Biochemist: The target is Replication protein A 14 kDa subunit B-like, from Rubus argutus: MDTSNPSVFVNAELLRLYVGRQVRAVIQVVQSDPGIVIGKSTDDIQLIVKGTPPFPLTKFVEVIGIADSDKSIQASIWNNFGDSIDMHAYNQLCQLANGEFKHLFI

The starting nanobody, numbered sequentially along its chain, is: EVQLVESGGGLVQPGGSLRLSCTASGMSLGLNIMGWYRQAPGNQRELAATITDRGSTNYADSVKGRFTISRDKNTVYLQMNSLKPEDTAVYYCHLDLVSSSYKIDEYWGQGTQVTVSS

Structural biologist: All structures and binding outcomes here are computed predictions, not assay measurements.

Biochemist: Is predicted binding diminished by the nanobody mutations D96N and Y102S?

Structural biologist: Yes, it is diminished. In CDR3, D96 forms a salt bridge with target K71, while Y102 lies against target I36 and hydrogen-bonds to the backbone at P34 and K50. The variant has no reliable pose, perhaps because it loses both a charge and a ring. The start remains the running best.

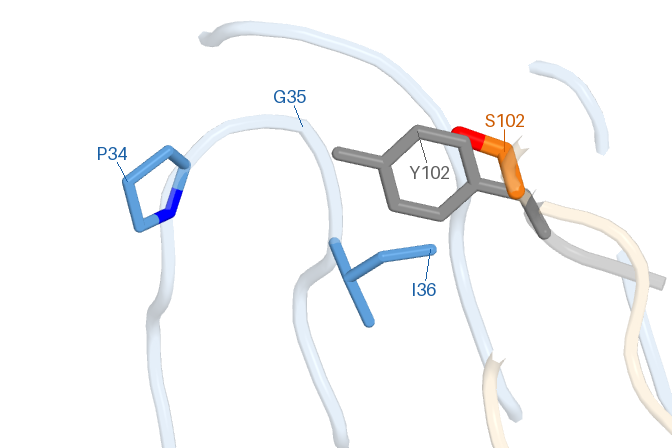
Y102S near target P34, G35 and I36, with the old side chain gray, the new one orange and target residues blue. Throughout, dashed lines are the polar contacts of just the one model drawn; the text goes by what most predictions agree on, which may be fewer bonds.

Biochemist: True or false: I33V with D96V weakens predicted binding.

Structural biologist: True, and greatly. I33 in CDR1 rests on target I38 and I48. Valine shortens that side chain and, at 96, cannot pair with target K71. The model cannot place this variant confidently.

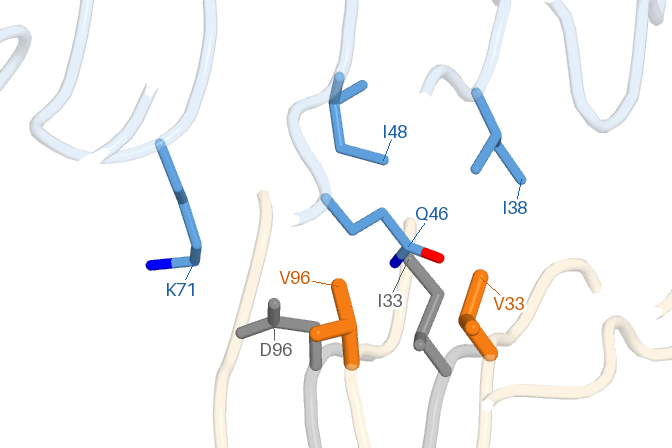
I33V and D96V near target I38, Q46, I48 and K71.

Biochemist: How does predicted affinity change with V98I and Y102F?

Structural biologist: It rises, making this the running best. In CDR3, V98 only grazes target I36 and I48, whereas the longer isoleucine packs against both. F102 gives up the hydrogen bond to target P34 but keeps the backbone bond to K50 and lies against G35, I36 and K50. Better nonpolar packing probably helps, though neither mutation can be credited alone.

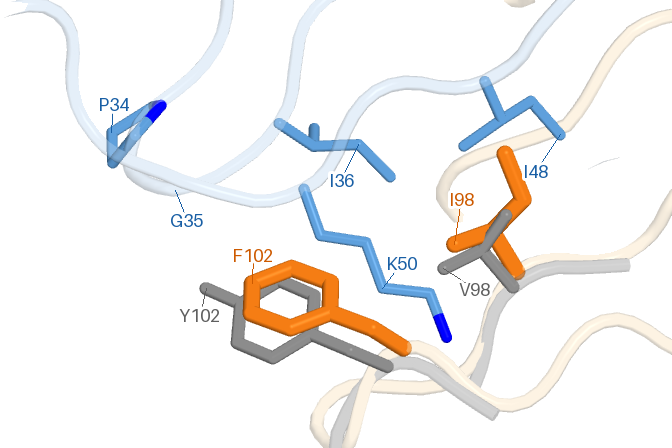
Y102F and V98I near target P34, G35, I36, I48 and K50.

Biochemist: Do T50S and F102L loosen the modelled hold on the target?

Structural biologist: No, the predicted hold is about the same, so the running best stays. S50 in CDR2 still hydrogen-bonds to target Q46, with less packing. L102 loses target G35 but retains I36 and K50, suggesting that a ring is optional there.

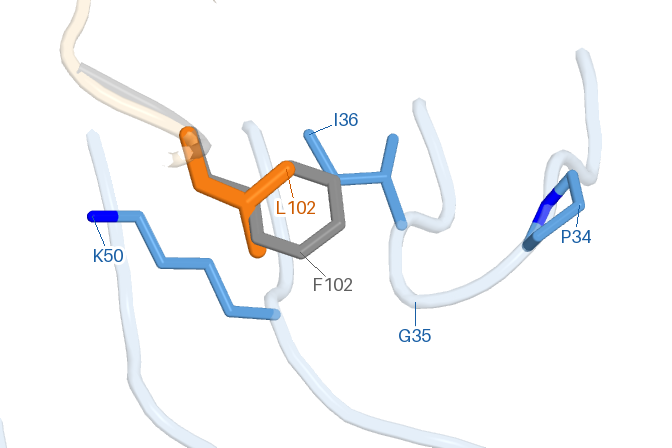
F102L near target P34, G35, I36 and K50.

Biochemist: Is predicted binding diminished in the L31Q, I98N variant?

Structural biologist: Yes, sharply. L31 in CDR1 touches target I36, and I98 touches I36 and I48. Polar amides probably suit this greasy patch poorly, and no dependable pose emerges.

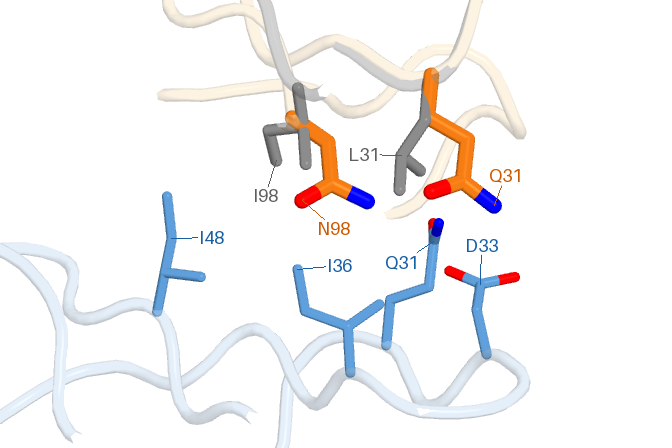
I98N and L31Q, laid onto the earlier design's pose, near target Q31, D33, I36 and I48.

Biochemist: True or false: S56K with E106D makes a weaker predicted binder.

Structural biologist: False, it is predicted to be stronger and becomes the running best. K56 in CDR2 touches target V30, as serine does, and D106 in CDR3 keeps the salt bridge to target K71. Elsewhere, the binder's D53 and N58 gain hydrogen bonds to target Q31 and the D44 backbone, while some contacts with K40 and Q46 go. The mutated residues' own contacts don't explain the gain.

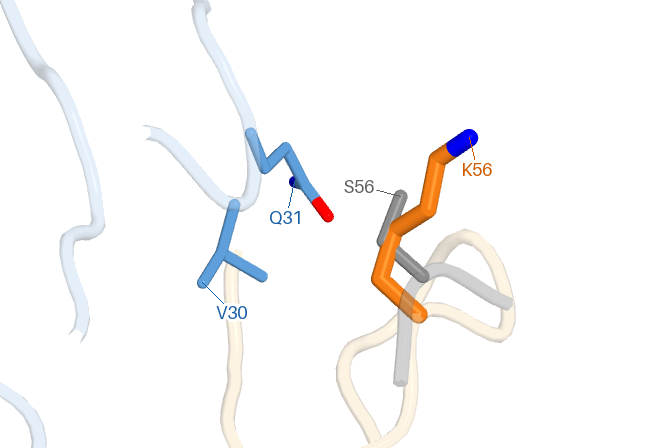
S56K near target V30 and Q31.

Biochemist: What happens to predicted affinity with I33M and I98Y?

Structural biologist: It falls steeply, with no trustworthy pose. In the running best, I33 contacts target I38 and I48, and I98 contacts I48. A longer methionine and a bulky tyrosine may fit badly against those isoleucines.

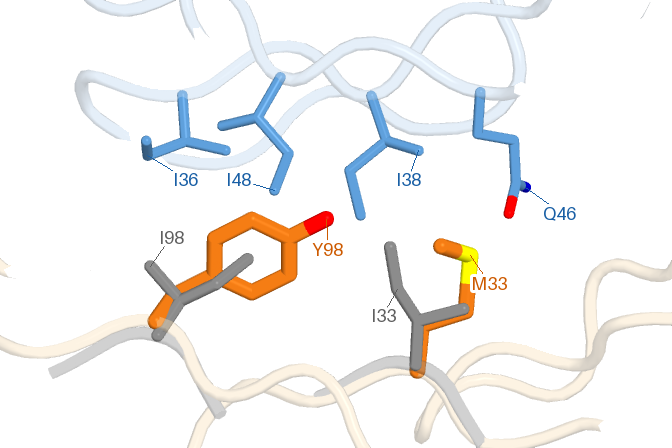
I33M and I98Y, laid onto the earlier design's pose, near target I36, I38, Q46 and I48.

Biochemist: Do L29S and L31V reduce the modelled hold?

Structural biologist: No, the predicted hold is firmer, and this is now the running best. In CDR1, neither leucine nor serine at 29 makes steady target contact. Position 31 trades leucine's contact with target I36 for valine's with D33. The smaller residues might let the loop settle better, but the contacts offer no clear reason.

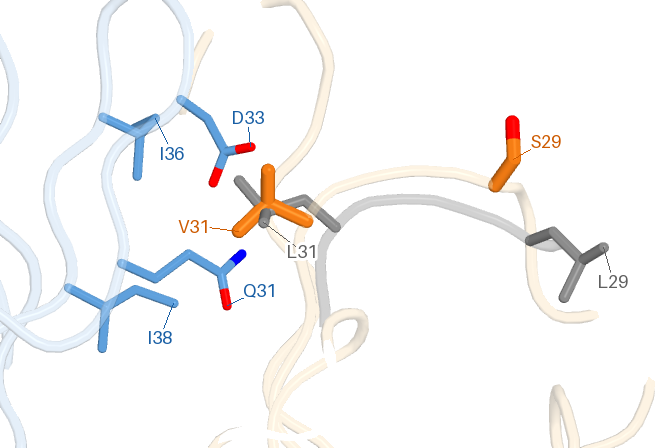
L31V and L29S near target Q31, D33, I36 and I38.

Biochemist: Is predicted binding diminished by V31T and D53E?

Structural biologist: Yes, it is. Where valine packs on target D33, T31 only brushes Q31, D33 and I38. E53 in CDR2 keeps the hydrogen bond to target Q31 but brings its negative charge close to D33. Looser packing or repulsion could be responsible.

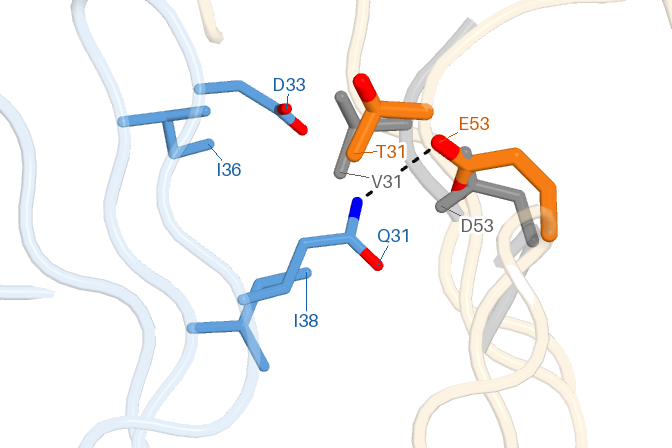
V31T and D53E near target Q31, D33, I36 and I38.

Biochemist: True or false: D96W with I104Y weakens predicted binding.

Structural biologist: True, by a wide margin. W96 spreads over target Q46, L47, I48 and K71 but forfeits the salt bridge. In CDR3, I104 packs on target I48 and K71; tyrosine leaves I48 and hydrogen-bonds to S69 and D70. The added contacts apparently cannot replace those lost.

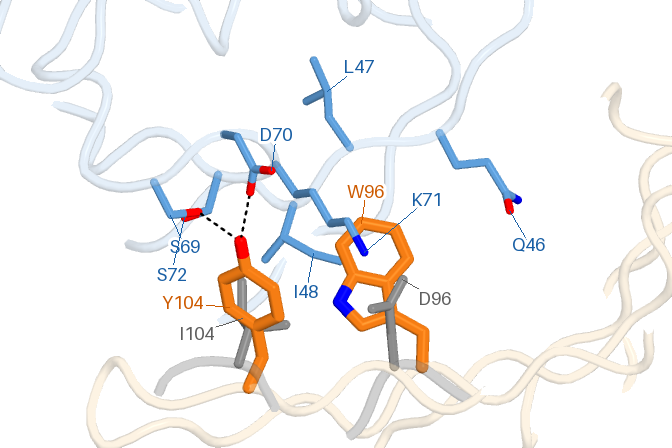
I104Y and D96W near target Q46, I48, S69, D70 and K71.

Biochemist: Describe the change in predicted affinity from I33V and T50I.

Structural biologist: It drops a long way. V33 still reaches target I38 and adds Q46. I50 touches target V30 but has no hydroxyl to bond with Q46, and the binder's N58 loses its bond to the target's D44 backbone. Those losses may matter, although the binder's D96 picks up a bond to Q46.

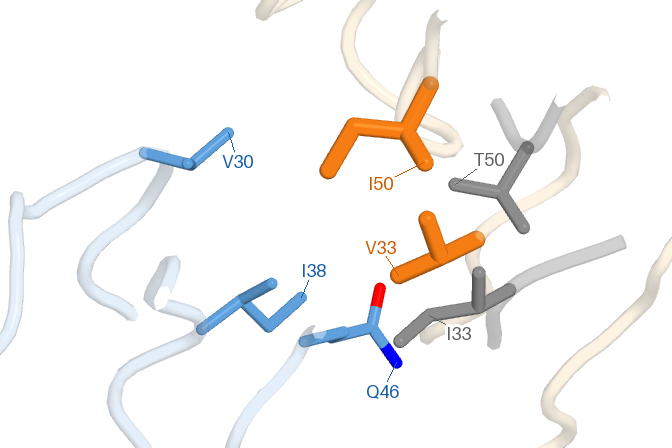
I33V and T50I near target V30, I38 and Q46.

Biochemist: Do R54D and D106S loosen the modelled hold?

Structural biologist: Yes, the predicted hold is far weaker, and the pose is uncertain. R54 in CDR2 lies against target Q31 and forms a salt bridge with D33, which aspartate would be expected to repel. D106 by now scarcely touches target K71, so charge reversal at 54 is the likelier cause, though it isn't isolated.

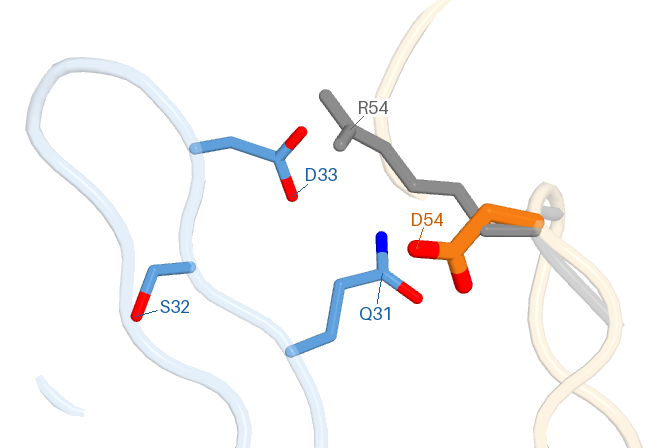
R54D, laid onto the earlier design's pose, near target Q31, S32 and D33.

Biochemist: Is predicted binding diminished in the R54I, I98R variant?

Structural biologist: Yes, severely, and no convincing pose appears. Isoleucine at 54 cannot pair with target D33, while arginine at 98 puts a charge where isoleucine meets target I36 and I48. Both look like chemical mismatches.

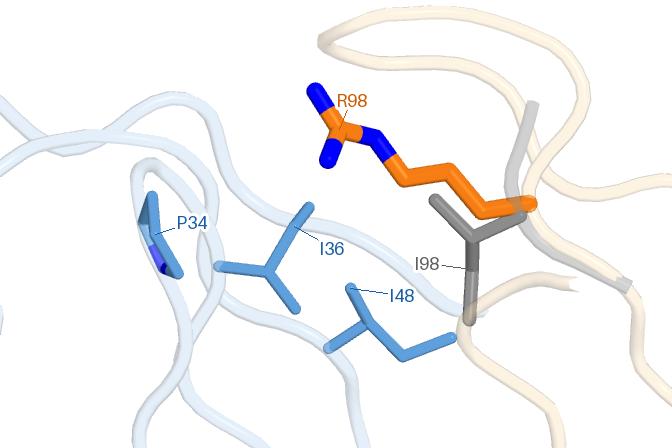
I98R, laid onto the earlier design's pose, near target P34, I36 and I48.

Biochemist: True or false: K56Y with D96Y makes a weaker predicted binder.

Structural biologist: True, much weaker. Y56 keeps target V30 and adds Q31. Y96 packs on target I48 and K71, but without the salt bridge. Every replacement of D96 so far accompanies a predicted decline, which suggests its charge matters.

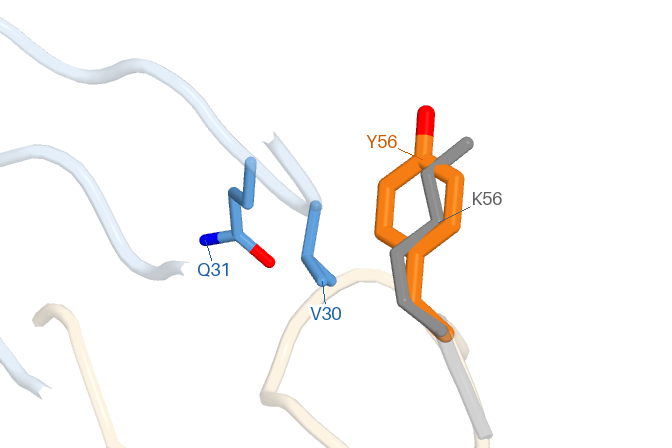
K56Y near target V30 and Q31.

Biochemist: Where does predicted affinity go with I33V and T52K?

Structural biologist: Far down, and the model finds no firm placement. I33 rests on target I38, and T52 in CDR2 hydrogen-bonds to target Q31. A long, charged lysine may not fit there, but I33V also appears in other poorly predicted variants.

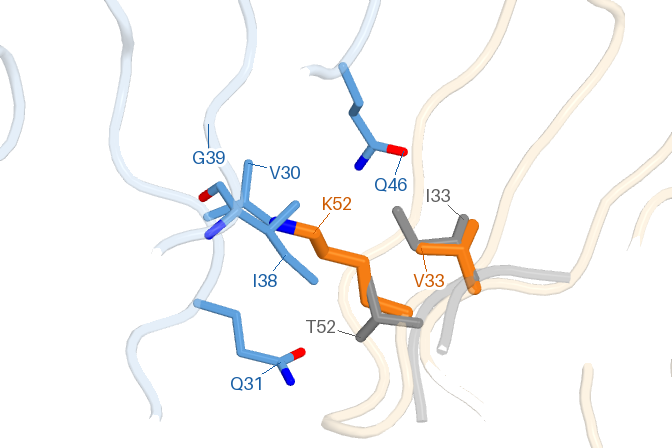
T52K and I33V, laid onto the earlier design's pose, near target V30, Q31, I38 and Q46.

Biochemist: Do T52I and I98V reduce the modelled hold?

Structural biologist: Yes, the predicted hold is greatly reduced. I52 packs against target V30, Q31 and I38 but loses threonine's hydrogen bond to Q31. V98 keeps target I36 and falls short of I48. Either loss could contribute.

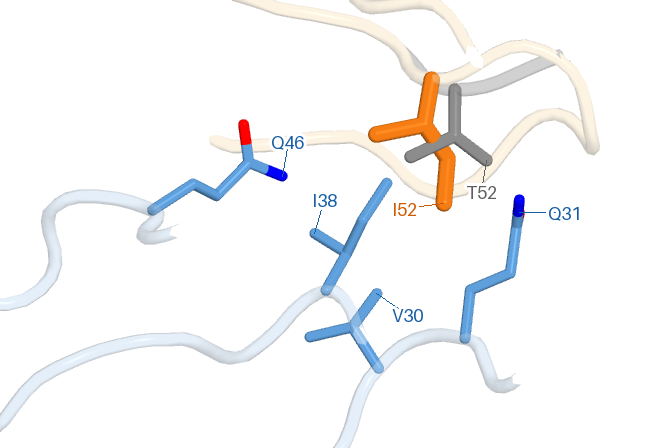
T52I near target V30, Q31, I38 and Q46.

Biochemist: Is predicted binding diminished by V31M and D106H?

Structural biologist: Yes, drastically, with no reliable pose. Methionine may be awkward where V31 meets target D33. Histidine removes a negative charge near target K71, though D106 makes little contact, so the cause remains unclear.

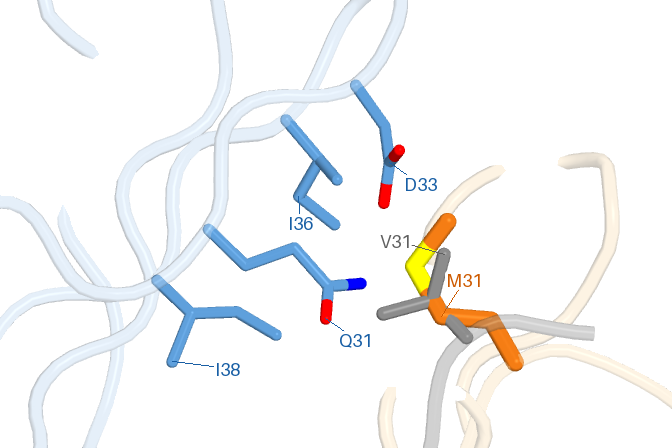
V31M near target Q31, D33, I36 and I38.

Biochemist: Which design is best overall?

Structural biologist: The one carrying L29S, L31V, S56K, V98I, Y102F and E106D. It is predicted to bind far better than the start, with moderate confidence in its interface: EVQLVESGGGLVQPGGSLRLSCTASGMSSGVNIMGWYRQAPGNQRELAATITDRGKTNYADSVKGRFTISRDKNTVYLQMNSLKPEDTAVYYCHLDLISSSFKIDDYWGQGTQVTVSS

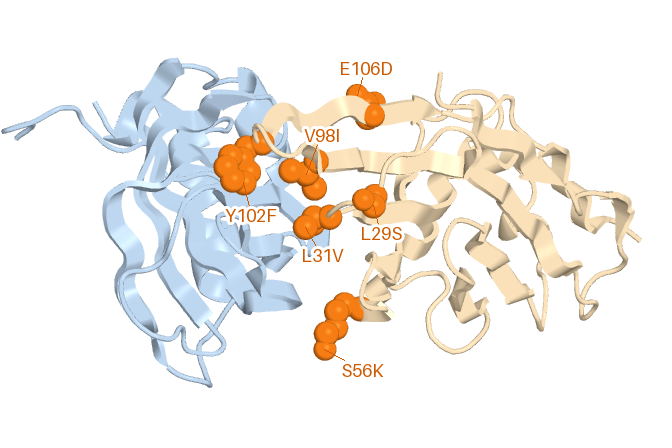
The whole final complex, with the target pale blue, the binder pale orange and side chains that differ from the start as orange spheres.

Biochemist: What does this target want from a binder?

Structural biologist: Since the mutations come in pairs, preferences at single positions are inferences. The predictions favor moderately sized nonpolar side chains over target I36, I38 and I48: isoleucine at binder positions 33, 98 and 104, and phenylalanine or leucine at 102.

Around that patch, they favor complementary charges, with binder R54 facing target D33 and binder D96 facing target K71. They also favor small hydroxyl residues: threonine or serine at binder position 50 for target Q46, and threonine at 52 for target Q31. Valine at binder position 31, aspartate at 53 and an acidic residue at 106 are more tentative preferences.

The predictions argue against polar, charged or bulky residues at 98, extra negative charge near target D33, and trading a salt bridge or hydrogen bond for more packing.